Substitutions in a nanobody against an OmpA-like domain-containing protein

The target was an OmpA-like domain-containing protein from Gammaproteobacteria.

Target sequence: MHHIRFKWLAASCFLFFITGCSHVPPQPPPPKQYGEFCSQARECKFLTKLHKKKVVVSFYGDAIYLNVASDQLFEGRQTALTVKSADTMEAIADFLSCYQKITIKVTGYSGAFMTDAENQAYGKQQADAVVQYLWKACVHARMIYATSHSLPAGTKDYLVIETNKLP

Starting nanobody, numbered sequentially along the chain: EVQLVESGGGLVQPGGSLRLSCTTSTSFPFVFLMGWYRQAPGKQRELVASIVVDGSANYADSMKGRFTISRDNARNTVFLEMNNLTTEDTAVYYCNALVPRGLFDDDTYWGQGTQVTVSS

Modelled complex:
Amino acid sequence: MHHIRFKWLAASCFLFFITGCSHVPPQPPPPKQYGEFCSQARECKFLTKLHKKKVVVSFYGDAIYLNVASDQLFEGRQTALTVKSADTMEAIADFLSCYQKITIKVTGYSGAFMTDAENQAYGKQQADAVVQYLWKACVHARMIYATSHSLPAGTKDYLVIETNKLP
Amino acid sequence: EVQLVESGGGLVQPGGSLRLSCTTSTSFPFVFLMGWYRQAPGKQRELVASIVVDGSANYADSMKGRFTISRDNARNTVFLEMNNLTTEDTAVYYCNALVPRGLFDDDTYWGQGTQVTVSS
Repeated sequence: MHHIRFKWLAASCFLFFITGCSHVPPQPPPPKQYGEFCSQARECKFLTKLHKKKVVVSFYGDAIYLNVASDQLFEGRQTALTVKSADTMEAIADFLSCYQKITIKVTGYSGAFMTDAENQAYGKQQADAVVQYLWKACVHARMIYATSHSLPAGTKDYLVIETNKLP
Repeated sequence: EVQLVESGGGLVQPGGSLRLSCTTSTSFPFVFLMGWYRQAPGKQRELVASIVVDGSANYADSMKGRFTISRDNARNTVFLEMNNLTTEDTAVYYCNALVPRGLFDDDTYWGQGTQVTVSS
């Protein structure tokens, strides 16, 4: 299990691109490395810090998913980021700052209540707090927005931060 | 498109055990939540268990202690170990996956279901 996590990170950090040309309007070159604003070594340091904070990072094509349990960021049923969340949120923002021309969707997943509507409203409030933090952190995103989704009652709450590249 | 393939259902005597499995048909790497639901004849579909990508499991109260959910993230596979089965566990069992998608809403995917029949 431990080796599988580092294998994923190592494989992602060694990704290279080939310079491309086009007969249509100029397009940005393929990514030279994982994040345009960071060296491979620096990005790997940020990924290690996220892992230590129990933030699960997944890569799929150009998309990146960061999954973090809500109880690392919020106290009880509150919707304001706690002081203890500061290190985790800083690690997230540092990693995201490696990228440009991205959109960021923050989804609040909640099973804290018995109805889908209450879970969606609560999850949205949690996601809004994370979105506000990322805007203040000056992450290089064209759009940062919040959504929510209900989970089965009793399911632990999560935040999933998804990035997508813009053309 | 994500497709879910269930297996492991069948006929078993009361007190017996079964292991259900469900695998995604694609290499879609981020399945946030996987779970098992069941529907007995004439009843509504109900949650049995669900499991988040980090391994955190949630069980319906009536299933605690008899059923165990687990997942293998490397193979995108979810399992349901069912022990001490009774005739009340007879149902079609459905695999479920919650998959985040890009700029739009997340999608929920369902398998076709696998029949579990408990009879003496």

All structures and outcomes described here were computed, and none was measured by experiment.

Design 1. Introduced into the starting nanobody, Ser56 to Asn in CDR2 produced a predicted gain in binding. Serine and asparagine both only grazed the target's Lys156 and Tyr158, so the contacts did not explain the gain, although a slightly longer polar side chain may suit this spot. This design became the parent, the best so far and the base for further substitutions.

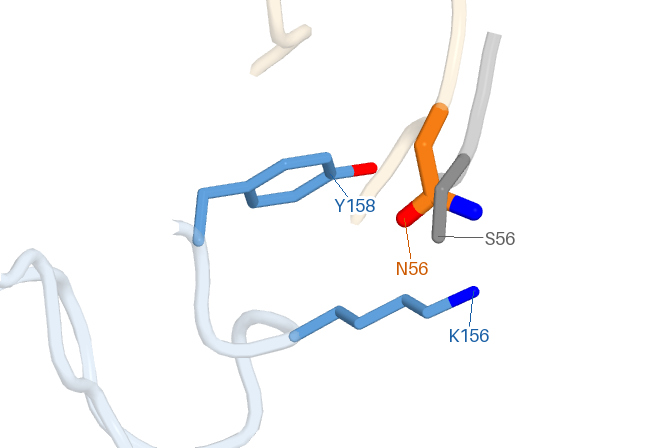
Ser56 to Asn beside target Lys156 and Tyr158, with the old side chain in gray, the new one in orange and target residues in blue. Only one of the repeated predictions is pictured each time, with dashes for its possible hydrogen bonds; a bond that most other predictions lack is treated as absent in the text.

Design 2. Compared with the parent, the binder carrying Phe30 to Tyr in CDR1 and Leu103 to Phe in CDR3 showed a gain in predicted affinity. Binder residue 30 still rested against target Ser58 and Tyr65, and binder residue 103 against target Thr103. The added hydroxyl or the new ring may have fitted these partly polar surfaces better, but neither was tried alone. Both were carried forward.

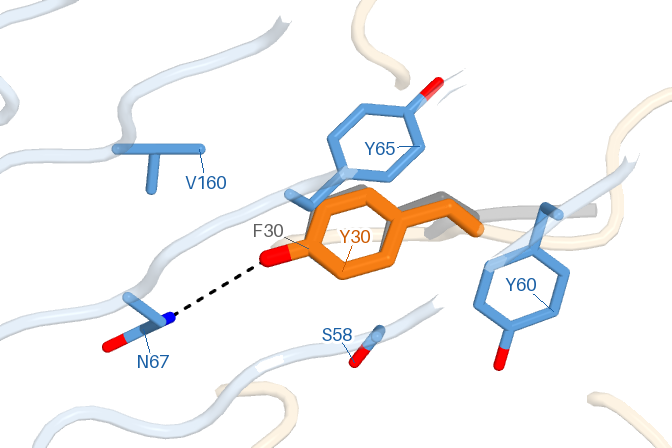
Phe30 to Tyr, with the old binder laid onto the new pose, among target Ser58, Tyr60, Tyr65 and Val160.

Design 3. The binder was changed by Leu33 to Ile in CDR1 and Gly102 to Asp in CDR3, and a large impairment of modelled binding followed. Residue 33 shifted from target Pro152 to Leu151. The Gly102 backbone had hydrogen-bonded to target Lys105 and Glu162, whereas aspartate hardly reached Lys105. Among other rearrangements, a backbone bond to that lysine passed from binder Phe104 to Arg101. The loop may need glycine's flexibility, or Glu162 may repel an acid, but Ile33 could share the blame. The parent was kept.

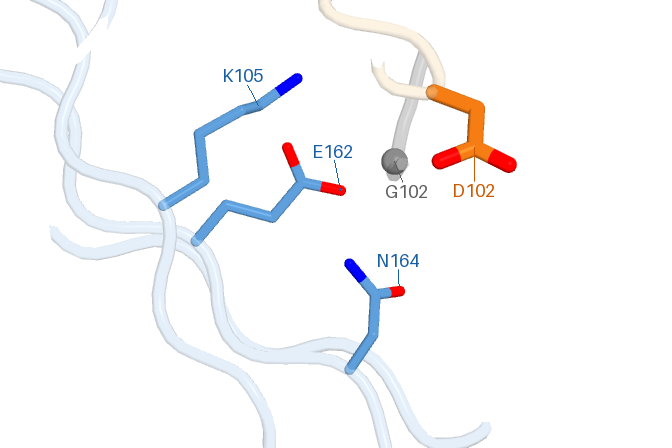
Gly102 to Asp with target Lys105, Glu162 and Asn164.

Design 4. The Phe32 to Val substitution in CDR1 was predicted to leave the binder much less able to bind. The phenylalanine ring had nestled among target Tyr109, Leu151, Tyr158 and Val160, and valine reached only Tyr109. Since both side chains are hydrophobic, this patch probably requires the size and flat face of a ring as well. Phe32 stayed.

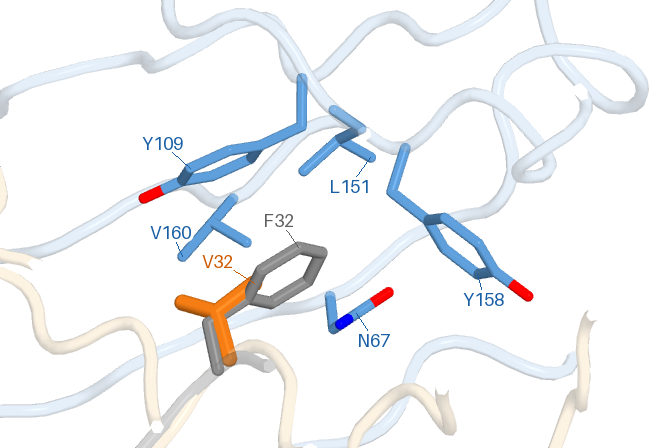
Phe32 to Val among target Tyr109, Leu151, Tyr158 and Val160.

Design 5. Made in the parent, Pro29 to Leu in CDR1 produced a gain in computed binding. Proline had lain against target Tyr60, while leucine only brushed it, so direct contact did not account for the result. Proline restricts the backbone, and removing it may have let the loop settle more favorably. This design became the parent.

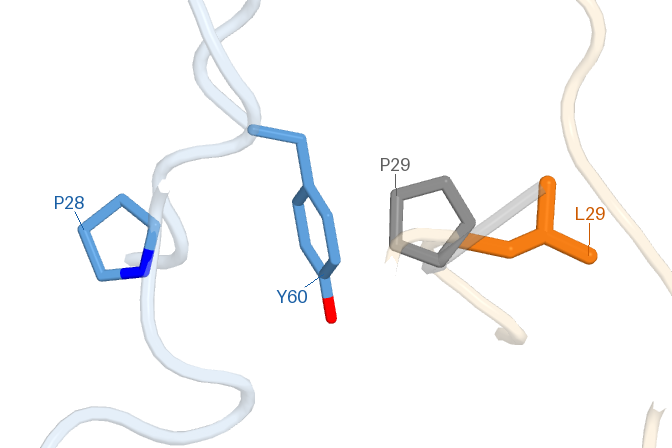
Pro29 to Leu with target Pro28 and Tyr60.

Design 6. Relative to the parent, the binder carrying Asn56 to Tyr in CDR2 showed a large loss of predicted affinity. In the current parent, Asn56 leaned on Lys156 in a target loop, but tyrosine found no lasting partner. A bulky ring may have been unable to sit where the compact amide did. The substitution was dropped.

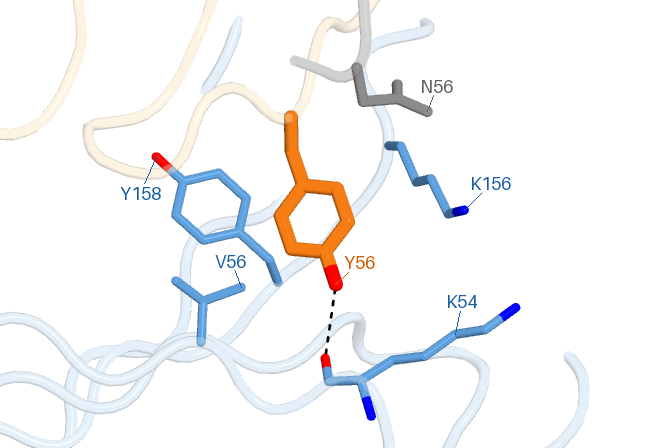
Asn56 to Tyr with target Lys54, Val56, Lys156 and Tyr158.

Design 7. The binder received Phe28 to Asn in CDR1 and Asn56 to Ser in CDR2, with essentially no net effect on modelled binding. Residue 28 remained at the fringe of target Tyr60, while Ser56 gave up target Lys156 and only skimmed Tyr158. Elsewhere, contacts with target Tyr65, Thr155 and Val160 were lost, and binder Phe103 gained target Tyr145. Because this reversed the first design's substitution, Asn28 may have offset a cost, but the pair could not establish that. The parent was unchanged.

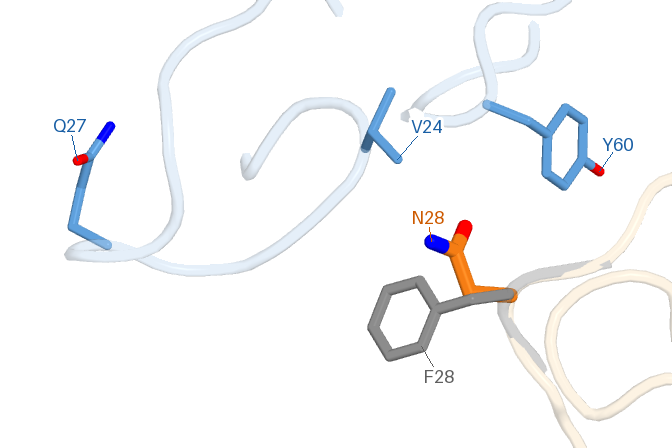
Phe28 to Asn with target Val24, Gln27 and Tyr60.

Design 8. Together, Tyr30 to Ile and Phe32 to Pro in CDR1 were expected to leave the binder far less able to bind. In the parent, Tyr30 covered target Ser58, Tyr60, Tyr65 and Val160, and Phe32 filled the adjoining hydrophobic patch. The variant could not be placed reliably on the target, so its contacts were unknown. Losing both rings and constraining the backbone with proline were plausible causes, though their shares could not be separated. Neither substitution was kept.

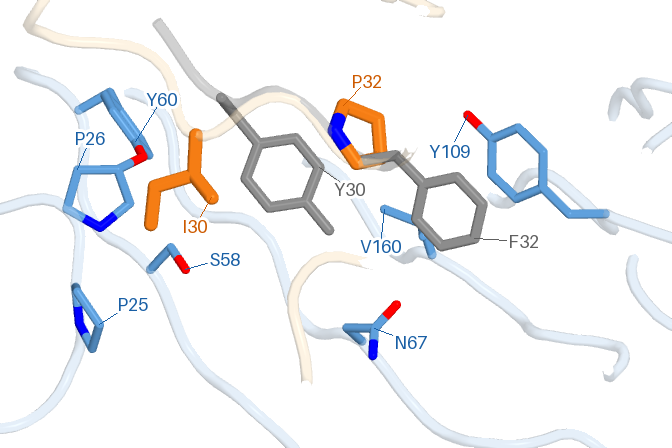
Tyr30 to Ile and Phe32 to Pro, overlaid on the parent's pose, with target Ser58, Tyr60, Tyr109 and Val160.

Design 9. Introduced into the parent, Val53 to Arg in CDR2 produced a large predicted loss in binding. Valine had sat against Asn67 on a target strand, and the arginine variant gave no trustworthy model of the complex. A long, charged side chain may not fit a space suited to a short, nonpolar one. Val53 was retained.

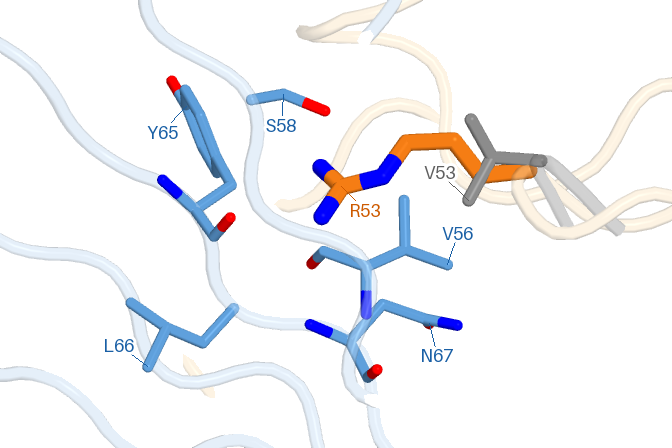
Val53 to Arg, overlaid on the parent's pose, with target Val56, Ser58, Tyr65 and Asn67.

Design 10. In comparison to the parent, the binder carrying Asn56 to Phe in CDR2 showed a steep loss of computed affinity. Asparagine had contacted target Lys156, whereas this variant's position on the target was uncertain. Tyrosine had also fared badly here, which pointed to the aromatic bulk they share as the likely problem. Asn56 stayed.

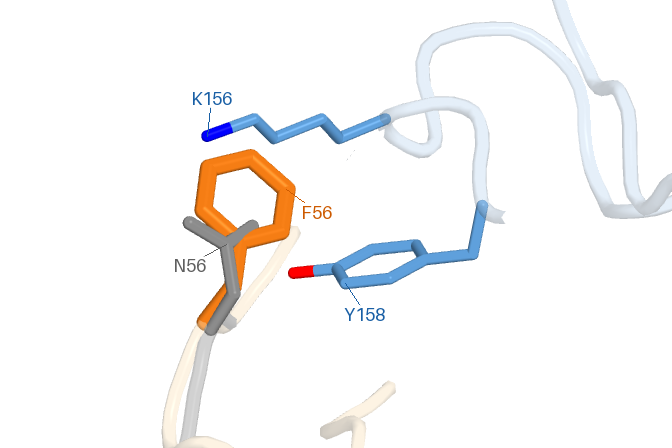
Asn56 to Phe, overlaid on the parent's pose, with target Lys156 and Tyr158.

Design 11. The binder was changed by Asp54 to Glu in CDR2, and predicted binding was severely impaired. Aspartate had both hydrogen-bonded to target Tyr158 and rested against it, and no dependable arrangement emerged with glutamate. The charge was preserved and the side chain was just one methylene longer, which suggested that precise reach mattered. The parent stood.

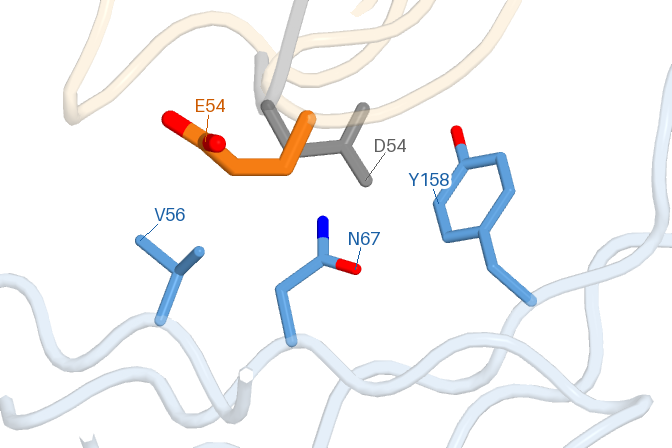
Asp54 to Glu with target Val56, Asn67 and Tyr158.

Design 12. The Asp54 to Gly substitution was predicted to leave the binder much less able to bind. Glycine removed the side chain that had engaged target Tyr158 and may also have loosened CDR2, though the modelled complex was too uncertain to tell. Taken with glutamate, it implied that this site favors a polar group at aspartate's length. Asp54 was kept.

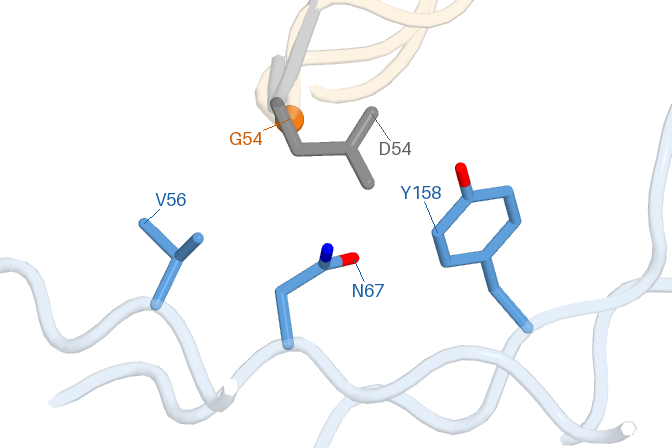
Asp54 to Gly, overlaid on the parent's pose, with target Val56, Asn67 and Tyr158.

Design 13. Placed in the parent, Ser27 to Glu in CDR1 produced no appreciable change in computed binding. Serine had made only glancing contact with target Tyr60, and glutamate made none that persisted. At the rim of the interface, the added length and charge could probably extend into solvent. The substitution was not carried forward.

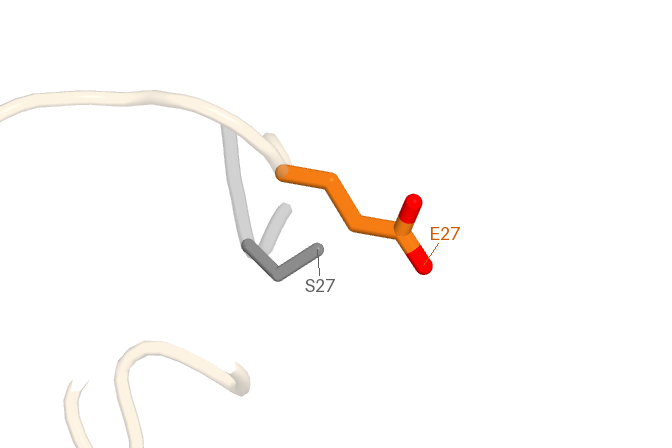
Ser27 to Glu, with no target residue near enough to be drawn.

Design 14. Compared with the parent, the binder carrying Leu98 to Tyr in CDR3 showed a large loss of predicted affinity. Leucine had fitted against the rings of target Tyr109 and His149, and the variant had no well-defined binding position. The longer, more rigid tyrosine may have crowded those rings or buried its hydroxyl without a partner. Leu98 remained.

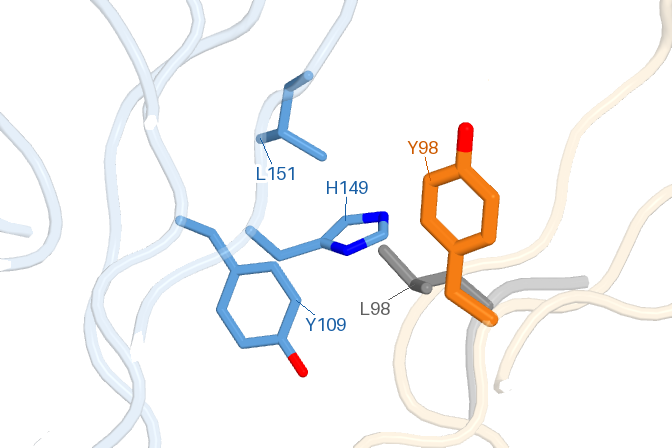
Leu98 to Tyr with target Tyr109, His149 and Leu151.

Design 15. The binder received Asp106 to Ser in CDR3, and a marked impairment of modelled binding followed. Aspartate had formed a salt bridge with target Lys105 and a hydrogen bond with Tyr109, while lying against Tyr109 and His149. The variant could not be positioned with confidence. Serine is shorter and uncharged, so it could not supply the salt bridge, a likely reason for the loss. Asp106 was retained.

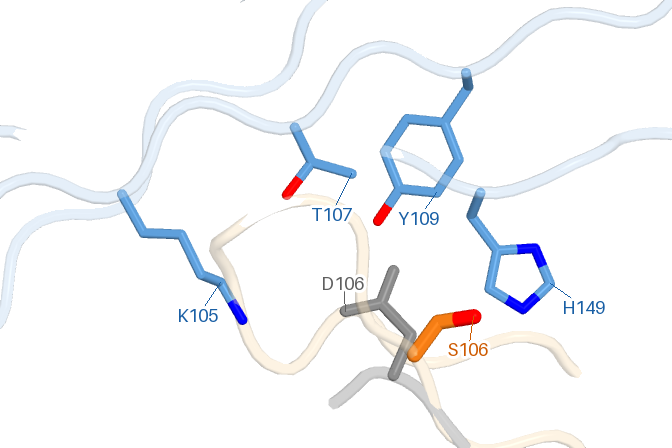
Asp106 to Ser, overlaid on the parent's pose, with target Lys105, Thr107, Tyr109 and His149.

Design 16. The Phe28 to Ile substitution in CDR1 was expected to leave the binder far less able to bind. Phenylalanine had only grazed target Tyr60, and isoleucine held no stable contact. Nearby, binder Leu29 gained a backbone hydrogen bond to target Ser58, while binder Tyr30 lost target Val160. Asparagine had been tolerated here alongside Ser56, so the ring itself seemed dispensable. Isoleucine branches close to the backbone and may have reshaped the loop. It was not kept.

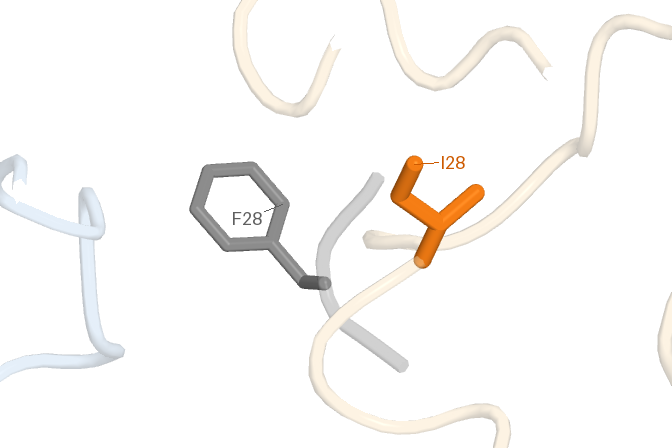
Phe28 to Ile, with the old binder laid onto the new pose and no target residue near enough to be drawn.

Design 17. Introduced into the parent, Phe104 to Leu in CDR3 produced little or no change in predicted binding. Both residues hydrogen-bonded to target Lys105 through the backbone, which probably explained why one hydrophobic side chain could stand in for the other. The parent kept Phe104.

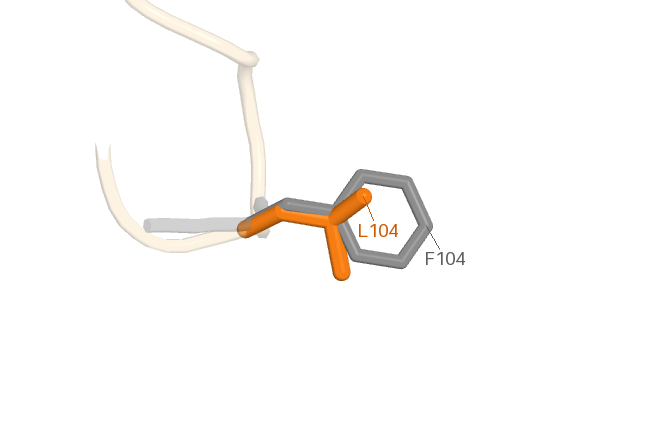
Phe104 to Leu, with no target residue near enough to be drawn.

The best overall was design 5, which combined Pro29 to Leu, Phe30 to Tyr, Ser56 to Asn and Leu103 to Phe. Its predicted binding was far better than that of the starting nanobody, and its interface was modelled with confidence.

Final sequence: EVQLVESGGGLVQPGGSLRLSCTTSTSFLYVFLMGWYRQAPGKQRELVASIVVDGNANYADSMKGRFTISRDNARNTVFLEMNNLTTEDTAVYYCNALVPRGFFDDDTYWGQGTQVTVSS

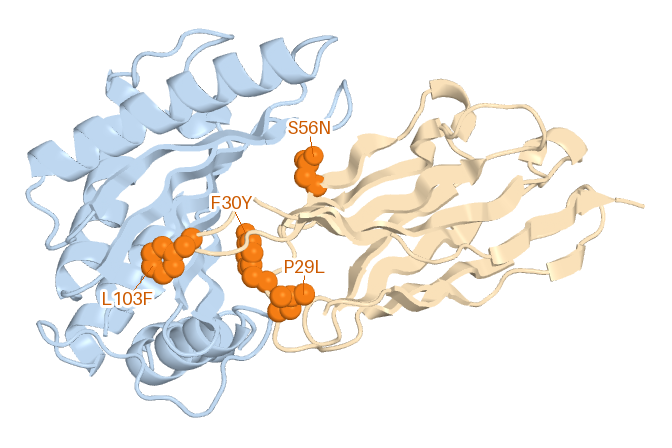
The final complex, with the target in pale blue, the binder in pale orange and side chains that differ from the start as orange spheres.

For this target, the predictions favored a binder that laid aromatic rings across the strands: Tyr30 over target Ser58, Tyr60, Tyr65 and Val160, and Phe32 in the patch around target Tyr109 and Tyr158. Smaller nonpolar side chains supported them, with Val53 against target Asn67 and Leu98 against target Tyr109 and His149. Leucine was preferred to proline at binder position 29, and Phe103 was favored in combination with Tyr30.

The favored polar contacts came from short side chains and the backbone. Binder Asp54 bonded to target Tyr158, Asn56 sat beside target Lys156, and Asp106 engaged target Lys105 and Tyr109. The CDR3 backbone at Gly102 and Phe104 also held that lysine.

The predictions argued against shrinking binder Phe32, lengthening or removing the Asp54 side chain, or losing the charge of Asp106. They also disfavored aromatic rings at 56, arginine at 53, tyrosine at 98, isoleucine at 28, and Ile33 paired with Asp102. Positions 27 and 104 each tolerated the substitution tried and appeared to offer the most freedom.